Side-chain changes in a nanobody against an auxin-responsive protein

The target is an auxin-responsive protein from Mesangiospermae.

Target sequence: MKPPVRTYTKVQKQGSVGRSIDVTGFRDYHELRSAIACMFGLQGKLEHPGSSDWKLVYVDYENDVLLVGDDPWEEFINCVRCIRILSPSEVQQMSENGMHVLNDCIQAA

Starting nanobody, numbered sequentially along the chain: QVQLQESGGGLVQAGGSLRLSCAASGSISRLNFMGWYRQAPGKQREFVAISFGTLELYAGSVKGRFTISRDNAKNTVYLQMNSLEPEDTAVYYCNVGKSGQQYWGQGTQVTVSA

Structure prediction before any mutation:
Amino acid sequence: MKPPVRTYTKVQKQGSVGRSIDVTGFRDYHELRSAIACMFGLQGKLEHPGSSDWKLVYVDYENDVLLVGDDPWEEFINCVRCIRILSPSEVQQMSENGMHVLNDCIQAA
Amino acid sequence: QVQLQESGGGLVQAGGSLRLSCAASGSISRLNFMGWYRQAPGKQREFVAISFGTLELYAGSVKGRFTISRDNAKNTVYLQMNSLEPEDTAVYYCNVGKSGQQYWGQGTQVTVSA
Repeated sequence: MKPPVRTYTKVQKQGSVGRSIDVTGFRDYHELRSAIACMFGLQGKLEHPGSSDWKLVYVDYENDVLLVGDDPWEEFINCVRCIRILSPSEVQQMSENGMHVLNDCIQAA
Repeated sequence: QVQLQESGGGLVQAGGSLRLSCAASGSISRLNFMGWYRQAPGKQREFVAISFGTLELYAGSVKGRFTISRDNAKNTVYLQMNSLEPEDTAVYYCNVGKSGQQYWGQGTQVTVSA
């Protein structure tokens, strides 16, 4: 049994002040992506993951990093601990260096 | 702990194909970040391909020739290497990310003769 969501989920982007959101306040990934894009001035870059080089990833309670959108919405909201916005250059760094580029997200969460 | 076992390397002539496998075992529930890297003599290790959920990325030098895939039931990632060139000669390493850690295999030698 997972505890009720009592804390907000941090959303982080390199070079920006992080934000906190309540993921249970959204109906689906589309609403979530739109809200995050608005918060960080990234409108158009996050809303359609297949058409953009910007990616959203998250850290779950097992400290695994996953791509936002790959799991059913209900599974995601029960597992998410921290969300990270990856710029195209950070996605490139992730492929070149492995998951080391995401370690600060894991530690911050 | 995660243990990785690569296989499928060998000697092949230019233009040929090989399929590498990397089987993961140990304390694993699901693997999300799996990838292939390579290191040629006298060079730095370089990225070849990763599978990260539904995302697949390839180094430019192998795009169109190499295909990463996975079998989640077997916790195994594959690298299909077609149209091999002598420049593809290297030790190929499997990499897996799990629980905030990176795990590497011992490597498998691929040698492509002219």

All structures and effects are computed, not measured, with each outcome drawn from a comparison of predicted interfaces.

1. F33W+Q102L ranks about level with the parent sequence, which stays. In CDR1, tryptophan covers the same target residues as phenylalanine: M94, G98 and M99. In CDR3, leucine keeps target G98 and trades H100 for M99. The larger ring finds no new partner, and binder I50 loses target S95.

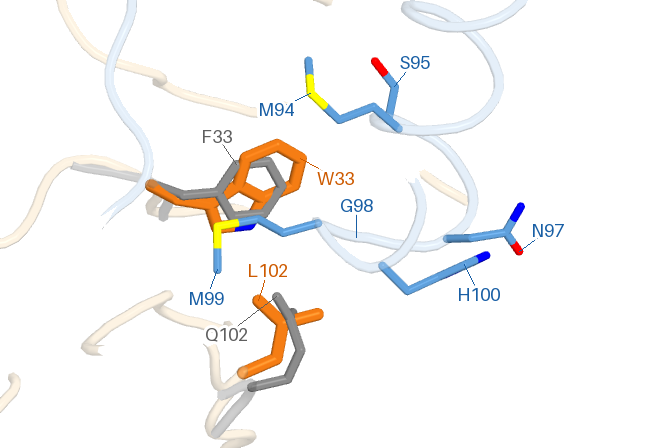
F33W+Q102L near target M94, G98, M99 and H100, with old side chains gray, new ones orange and target residues blue. Each close-up shows one of several predicted models, with close polar atoms joined by dashes; the discussion ignores those that don't recur across predictions.

2. R30S+N32D is predicted to weaken binding greatly. In the parent's CDR1, R30 forms a salt bridge with target D71, and N32 hydrogen-bonds to the target's V65 backbone. The variant cannot be placed reliably, but removing a positive charge and adding a negative one probably suits this acidic surface badly.

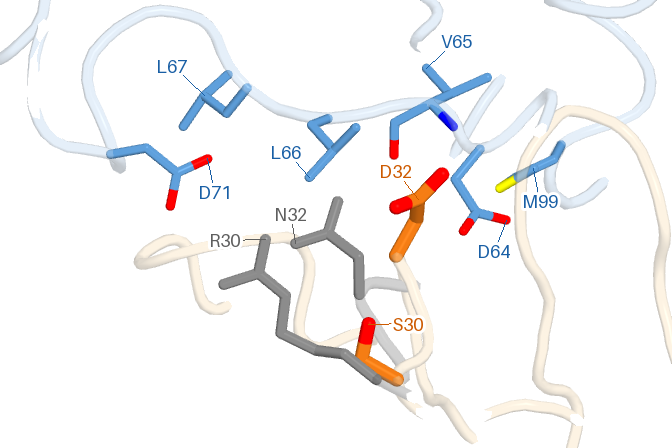
R30S+N32D overlaid on the parent's pose, near target V65, L66 and D71.

3. F52D+T54V scores far below the parent sequence, with no dependable binding geometry. In CDR2, F52 normally lies against target V57, V65, L66, L67 and M94, while T54 hydrogen-bonds to target D70. Aspartate would put a charge on a hydrophobic patch and valine lacks the hydroxyl, so either could be responsible.

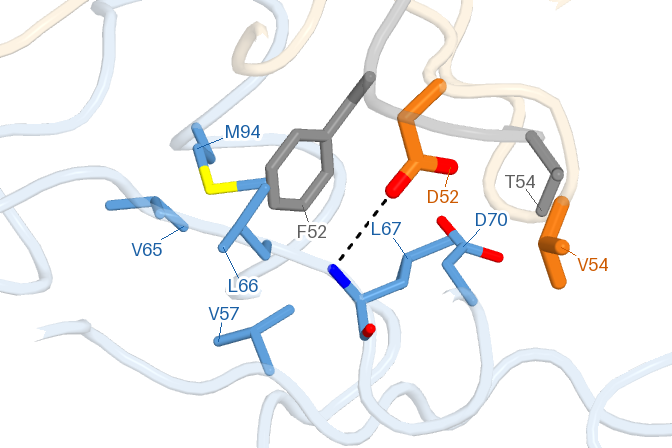
F52D+T54V beside target V57, L66, L67, D70 and M94.

4. N32F+I50N+G100Q is a poorer predicted binder. F32 lies along target V65 to L67 but gives up asparagine's hydrogen bond. N50 gains one to the target's S95 backbone. Q100 reaches target L102 and I106 and still bonds to N63, though glycine's backbone-to-backbone link is gone. The added contacts may not repay the lost bonds to the target's main chain.

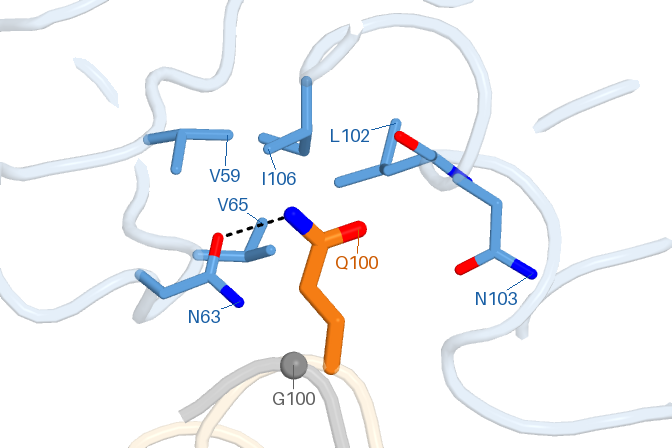
G100Q near target N63, V65, L102 and I106.

5. F52V+L57A ranks worse than the parent sequence. Valine retains only target L66 and M94 from phenylalanine's patch, and alanine loses leucine's slight contact with target V91 and S95. Binder N32 and Y37 also lose hydrogen bonds to the target's backbone, suggesting that trimming both CDR2 side chains loosens the wider fit.

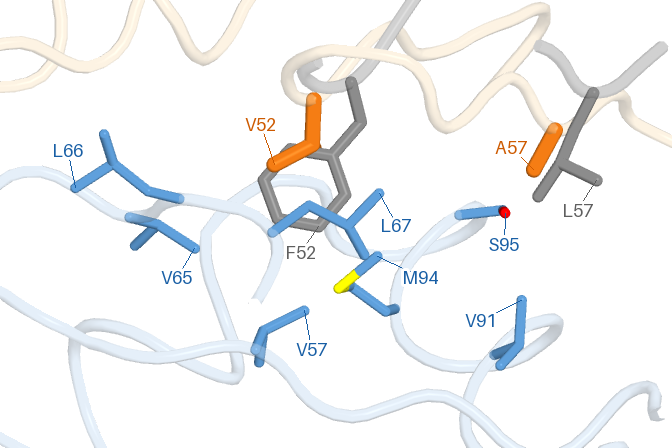
F52V+L57A facing target L66, V91, M94 and S95.

6. With F33L+G53L, predicted affinity is far lower and the placement is uncertain. Leucine replaces both the ring over target M94, G98 and M99 and a glycine that just grazes target D70. A side chain at 53 may crowd the CDR2 turn, though the two effects cannot be separated.

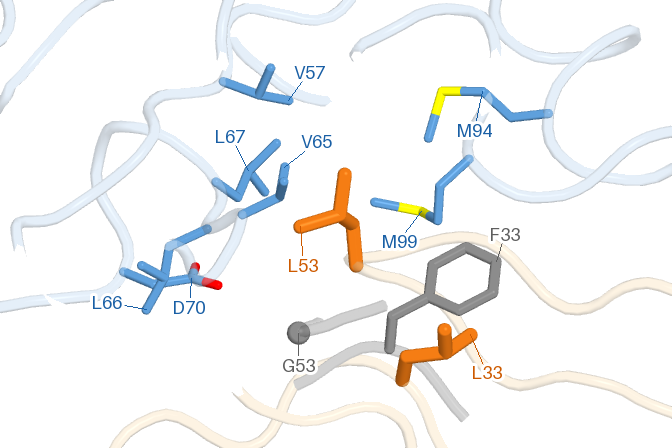
F33L+G53L near target D70, M94 and M99.

7. I50N+F52H ranks far worse, and no convincing complex emerges. I50 had rested against target S95, and F52 against the hydrophobic patch. Histidine keeps a ring, but its polar nitrogens plausibly match the target's valines and leucines poorly.

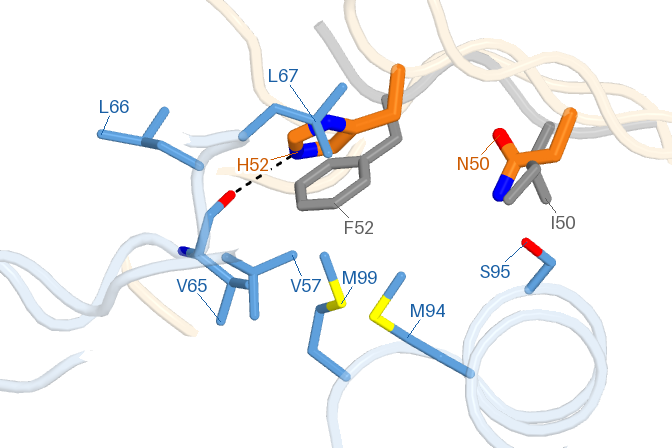
I50N+F52H near target V57, L66, L67, M94 and S95.

8. F33R+F52L is a much poorer predicted binder. R33 keeps only target M99, while L52 meets target V65 and M99 and leaves the rest of phenylalanine's patch. Neither now touches target M94, and binder N32 loses its hydrogen bond. A charge on this largely nonpolar surface is one likely cost.

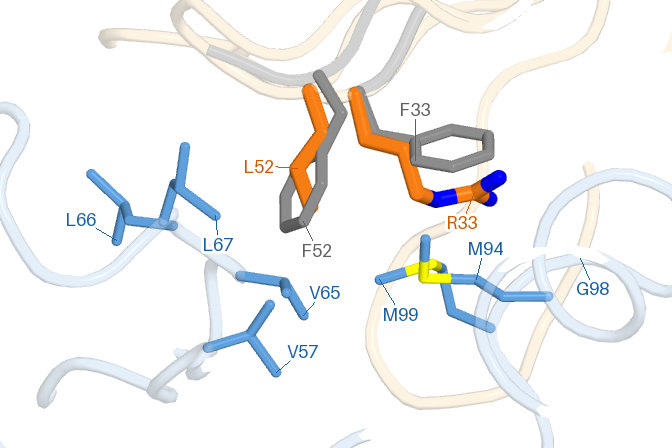
F33R+F52L near target V65, M94 and M99.

9. S29R+F33Y+L57M leaves predicted affinity essentially unchanged, so the starting design remains the parent sequence. R29 turns a marginal contact with target E62 into a salt bridge, Y33 hydrogen-bonds to the target's M94 backbone, and M57 settles against target V91 and S95. These contacts bring no net gain, perhaps because the new polar bonds merely replace bonds to water.

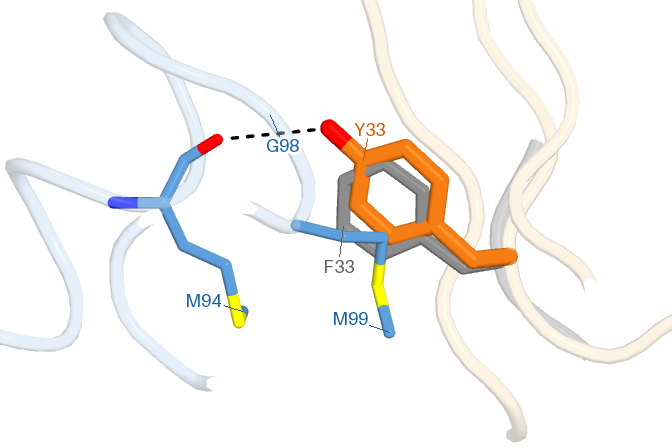
F33Y beside target M94, G98 and M99.

10. F52I+T54S scores above the parent sequence and replaces it. Isoleucine holds target L66, L67 and M94 while releasing V57 and V65, and serine preserves both hydrogen bonds to target D70. Binder L55 now reaches target L67, binder L57 meets target V91, and binder Q102 bonds to the target's M99 backbone. The slimmer pair may let neighboring residues sit closer.

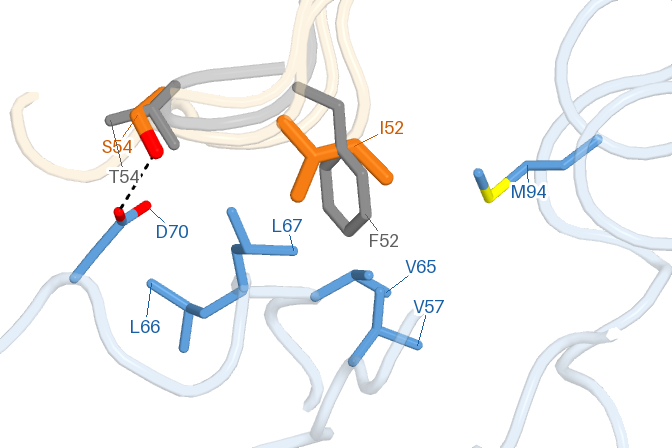
F52I+T54S against target L66, L67, D70 and M94.

11. Predicted affinity falls steeply with G53L+S99Y, and the variant has no trustworthy placement. In the parent's CDR3, S99 uses its backbone to bond to target D64, an arrangement that a bulky tyrosine could disturb. G53L also appeared in variant 6, which adds to the suspicion that space beside target D70 is limited.

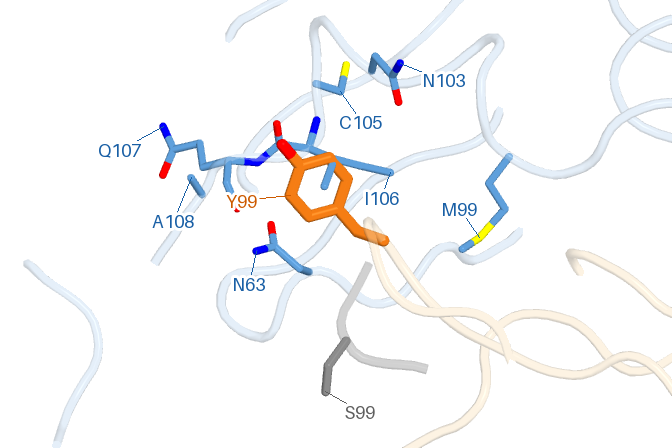
S99Y overlaid on the parent's pose, near target N63, N103 and I106.

12. I28V+G97L+Q102E scores much the same as the parent sequence and is not kept. Position 28 stays clear of the target. In CDR3, leucine reaches target V65 and M99, where glycine only brushed M99, but E102 loses glutamine's hydrogen bond to that methionine's backbone. Binder F33 also shifts from target M99 to V65, so gains and losses may cancel.

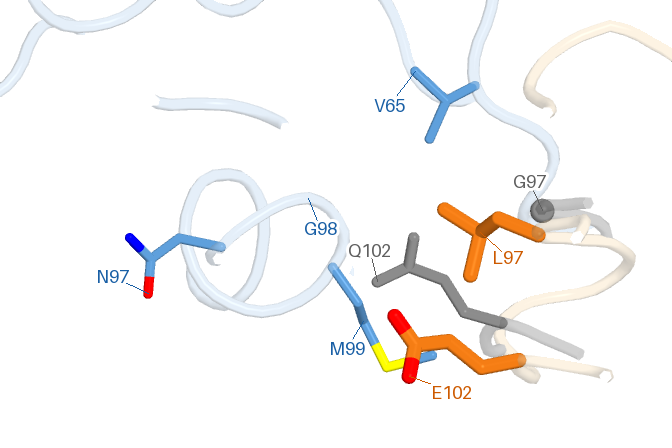
G97L+Q102E near target V65, G98 and M99.

13. L55M+S99R+G100D scores far below the parent sequence, leaving its position on the target unresolved. L55 had contacted target K55 and L67, while S99 and G100 bonded through their backbones to target D64 and N63. Replacing both small residues could distort the CDR3 tip, and D100 would bring negative charge near target E62 and D64.

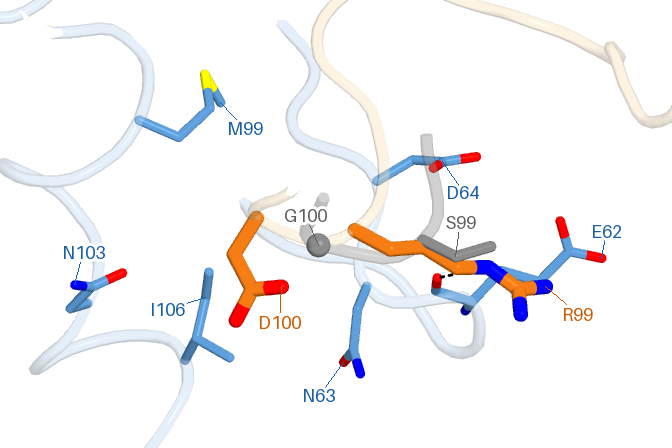
S99R+G100D near target E62, N63 and D64.

14. F33V+G97L is predicted to strengthen binding and becomes the parent sequence. V33 leaves target M94 and G98, keeps M99, and adds V65 and L102. L97 now reaches L102 and I106 on the target's helix. In the binder's framework, Y37 moves its hydrogen bond from the target's S95 backbone to that of M99, and F47 gains target N97 and G98. Since G97L brought no net benefit in variant 12, removing the ring at 33 may make room for this arrangement.

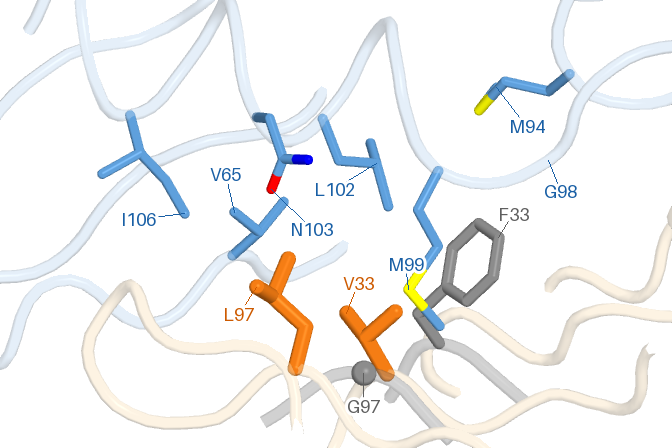
F33V+G97L against target V65, M99, L102 and I106.

15. V33I+L97I ranks worse than the new parent. I33 retains only target V65, and I97 touches target M99 instead of L102 and I106. Binder Y37 returns its hydrogen bond to target S95. Both replacements are hydrophobic, so shape probably matters: an extra carbon at 33 and earlier branching at 97 seem to spoil the fit against the helix.

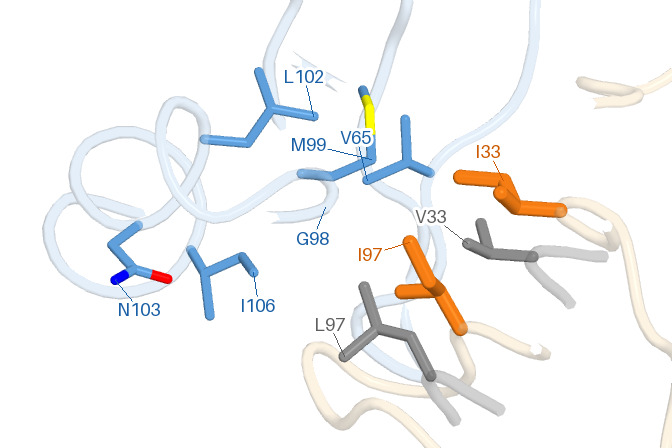
V33I+L97I near target V65, M99, L102 and I106.

16. M34A+E56L+Q102E is a better predicted binder and is carried forward. Where glutamine now only skimmed target M99 and N103, E102 lies against the first and hydrogen-bonds to the second. Binder L97 also gains target M99. Glutamate made no such bond in variant 12, so it may need the rearranged interface. Neither A34 nor L56 contacts the target consistently, although indirect effects, including the loss of E56's negative charge, could contribute.

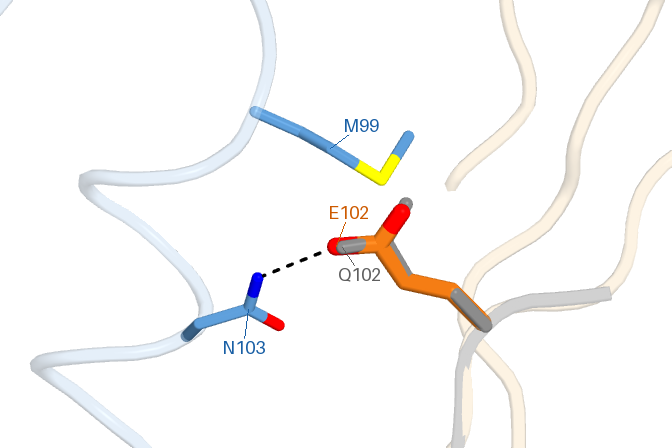
Q102E beside target M99 and N103.

17. L55I+L57F+G100R has far lower predicted affinity. I55 keeps leucine's partners, and F57 holds target V91 while exchanging M94 for K55. R100 reaches target N103 and I106 but gives up glycine's backbone bond to target N63. Binder L97 loses target I106 and binder E102 loses its hydrogen bond, so arginine may be displacing useful contacts.

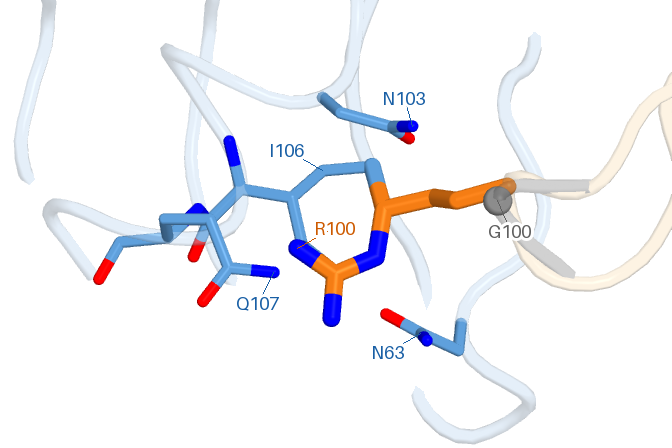
G100R near target N63, N103 and I106, with the parent overlaid on the variant's pose.

18. G53R+E102P ranks far worse than the parent sequence. Where glycine hardly met target D70, arginine contacts L66 and D70 and forms a salt bridge with D71. Proline, however, loses target M99 and N103, and binder F47 loses target G98. The salt bridge evidently cannot offset those losses or possible strain in either loop.

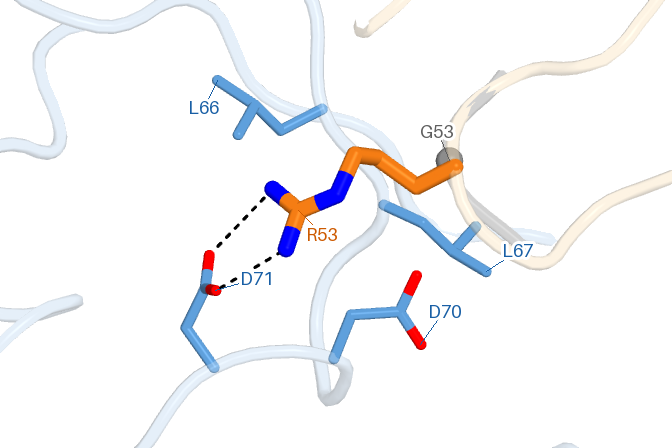
G53R near target L66, D70 and D71.

The best design is variant 16, a far better predicted binder than the start, with a confidently modelled interface. It carries F33V+M34A+F52I+T54S+E56L+G97L+Q102E.

Final sequence: QVQLQESGGGLVQAGGSLRLSCAASGSISRLNVAGWYRQAPGKQREFVAISIGSLLLYAGSVKGRFTISRDNAKNTVYLQMNSLEPEDTAVYYCNVLKSGQEYWGQGTQVTVSA

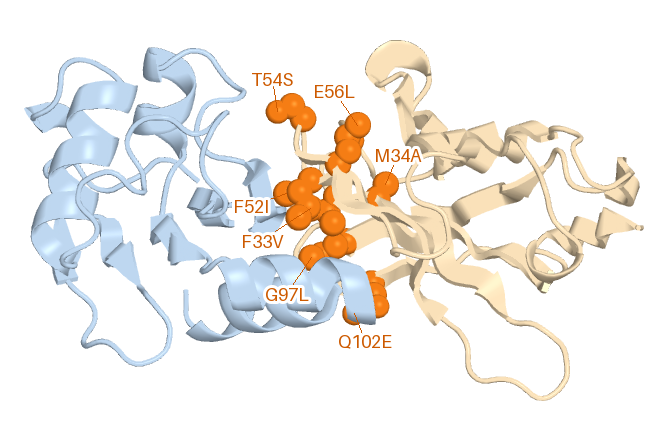
The final complex, with the target pale blue, the binder pale orange and the changed side chains as orange spheres.

The predictions favor a closely fitted hydrophobic center, though every variant combined changes, so single-position preferences are inferences. Binder V33, I52 and L97 together cover target V65, M94, M99, L102 and I106. Binder L55 and L57 extend the contact to target L67 and V91, while framework Y37 and F47 hold the target's S95 to M99 stretch.

Around that center, the favored design has arginine at 30 for target D71, a small hydroxyl side chain at 54 for target D70, lysine at 98 for target D64, and glutamate at 102 for target N103. It keeps G53, S99 and G100 small, with the last two bonding through their backbones to target D64 and N63. The predictions argue against bulk at those three positions, polar or charged residues at 52, and arginine at 33. Among hydrophobic residues, they appear to reward the shape that fits with its neighbors over the one that makes the most contacts itself.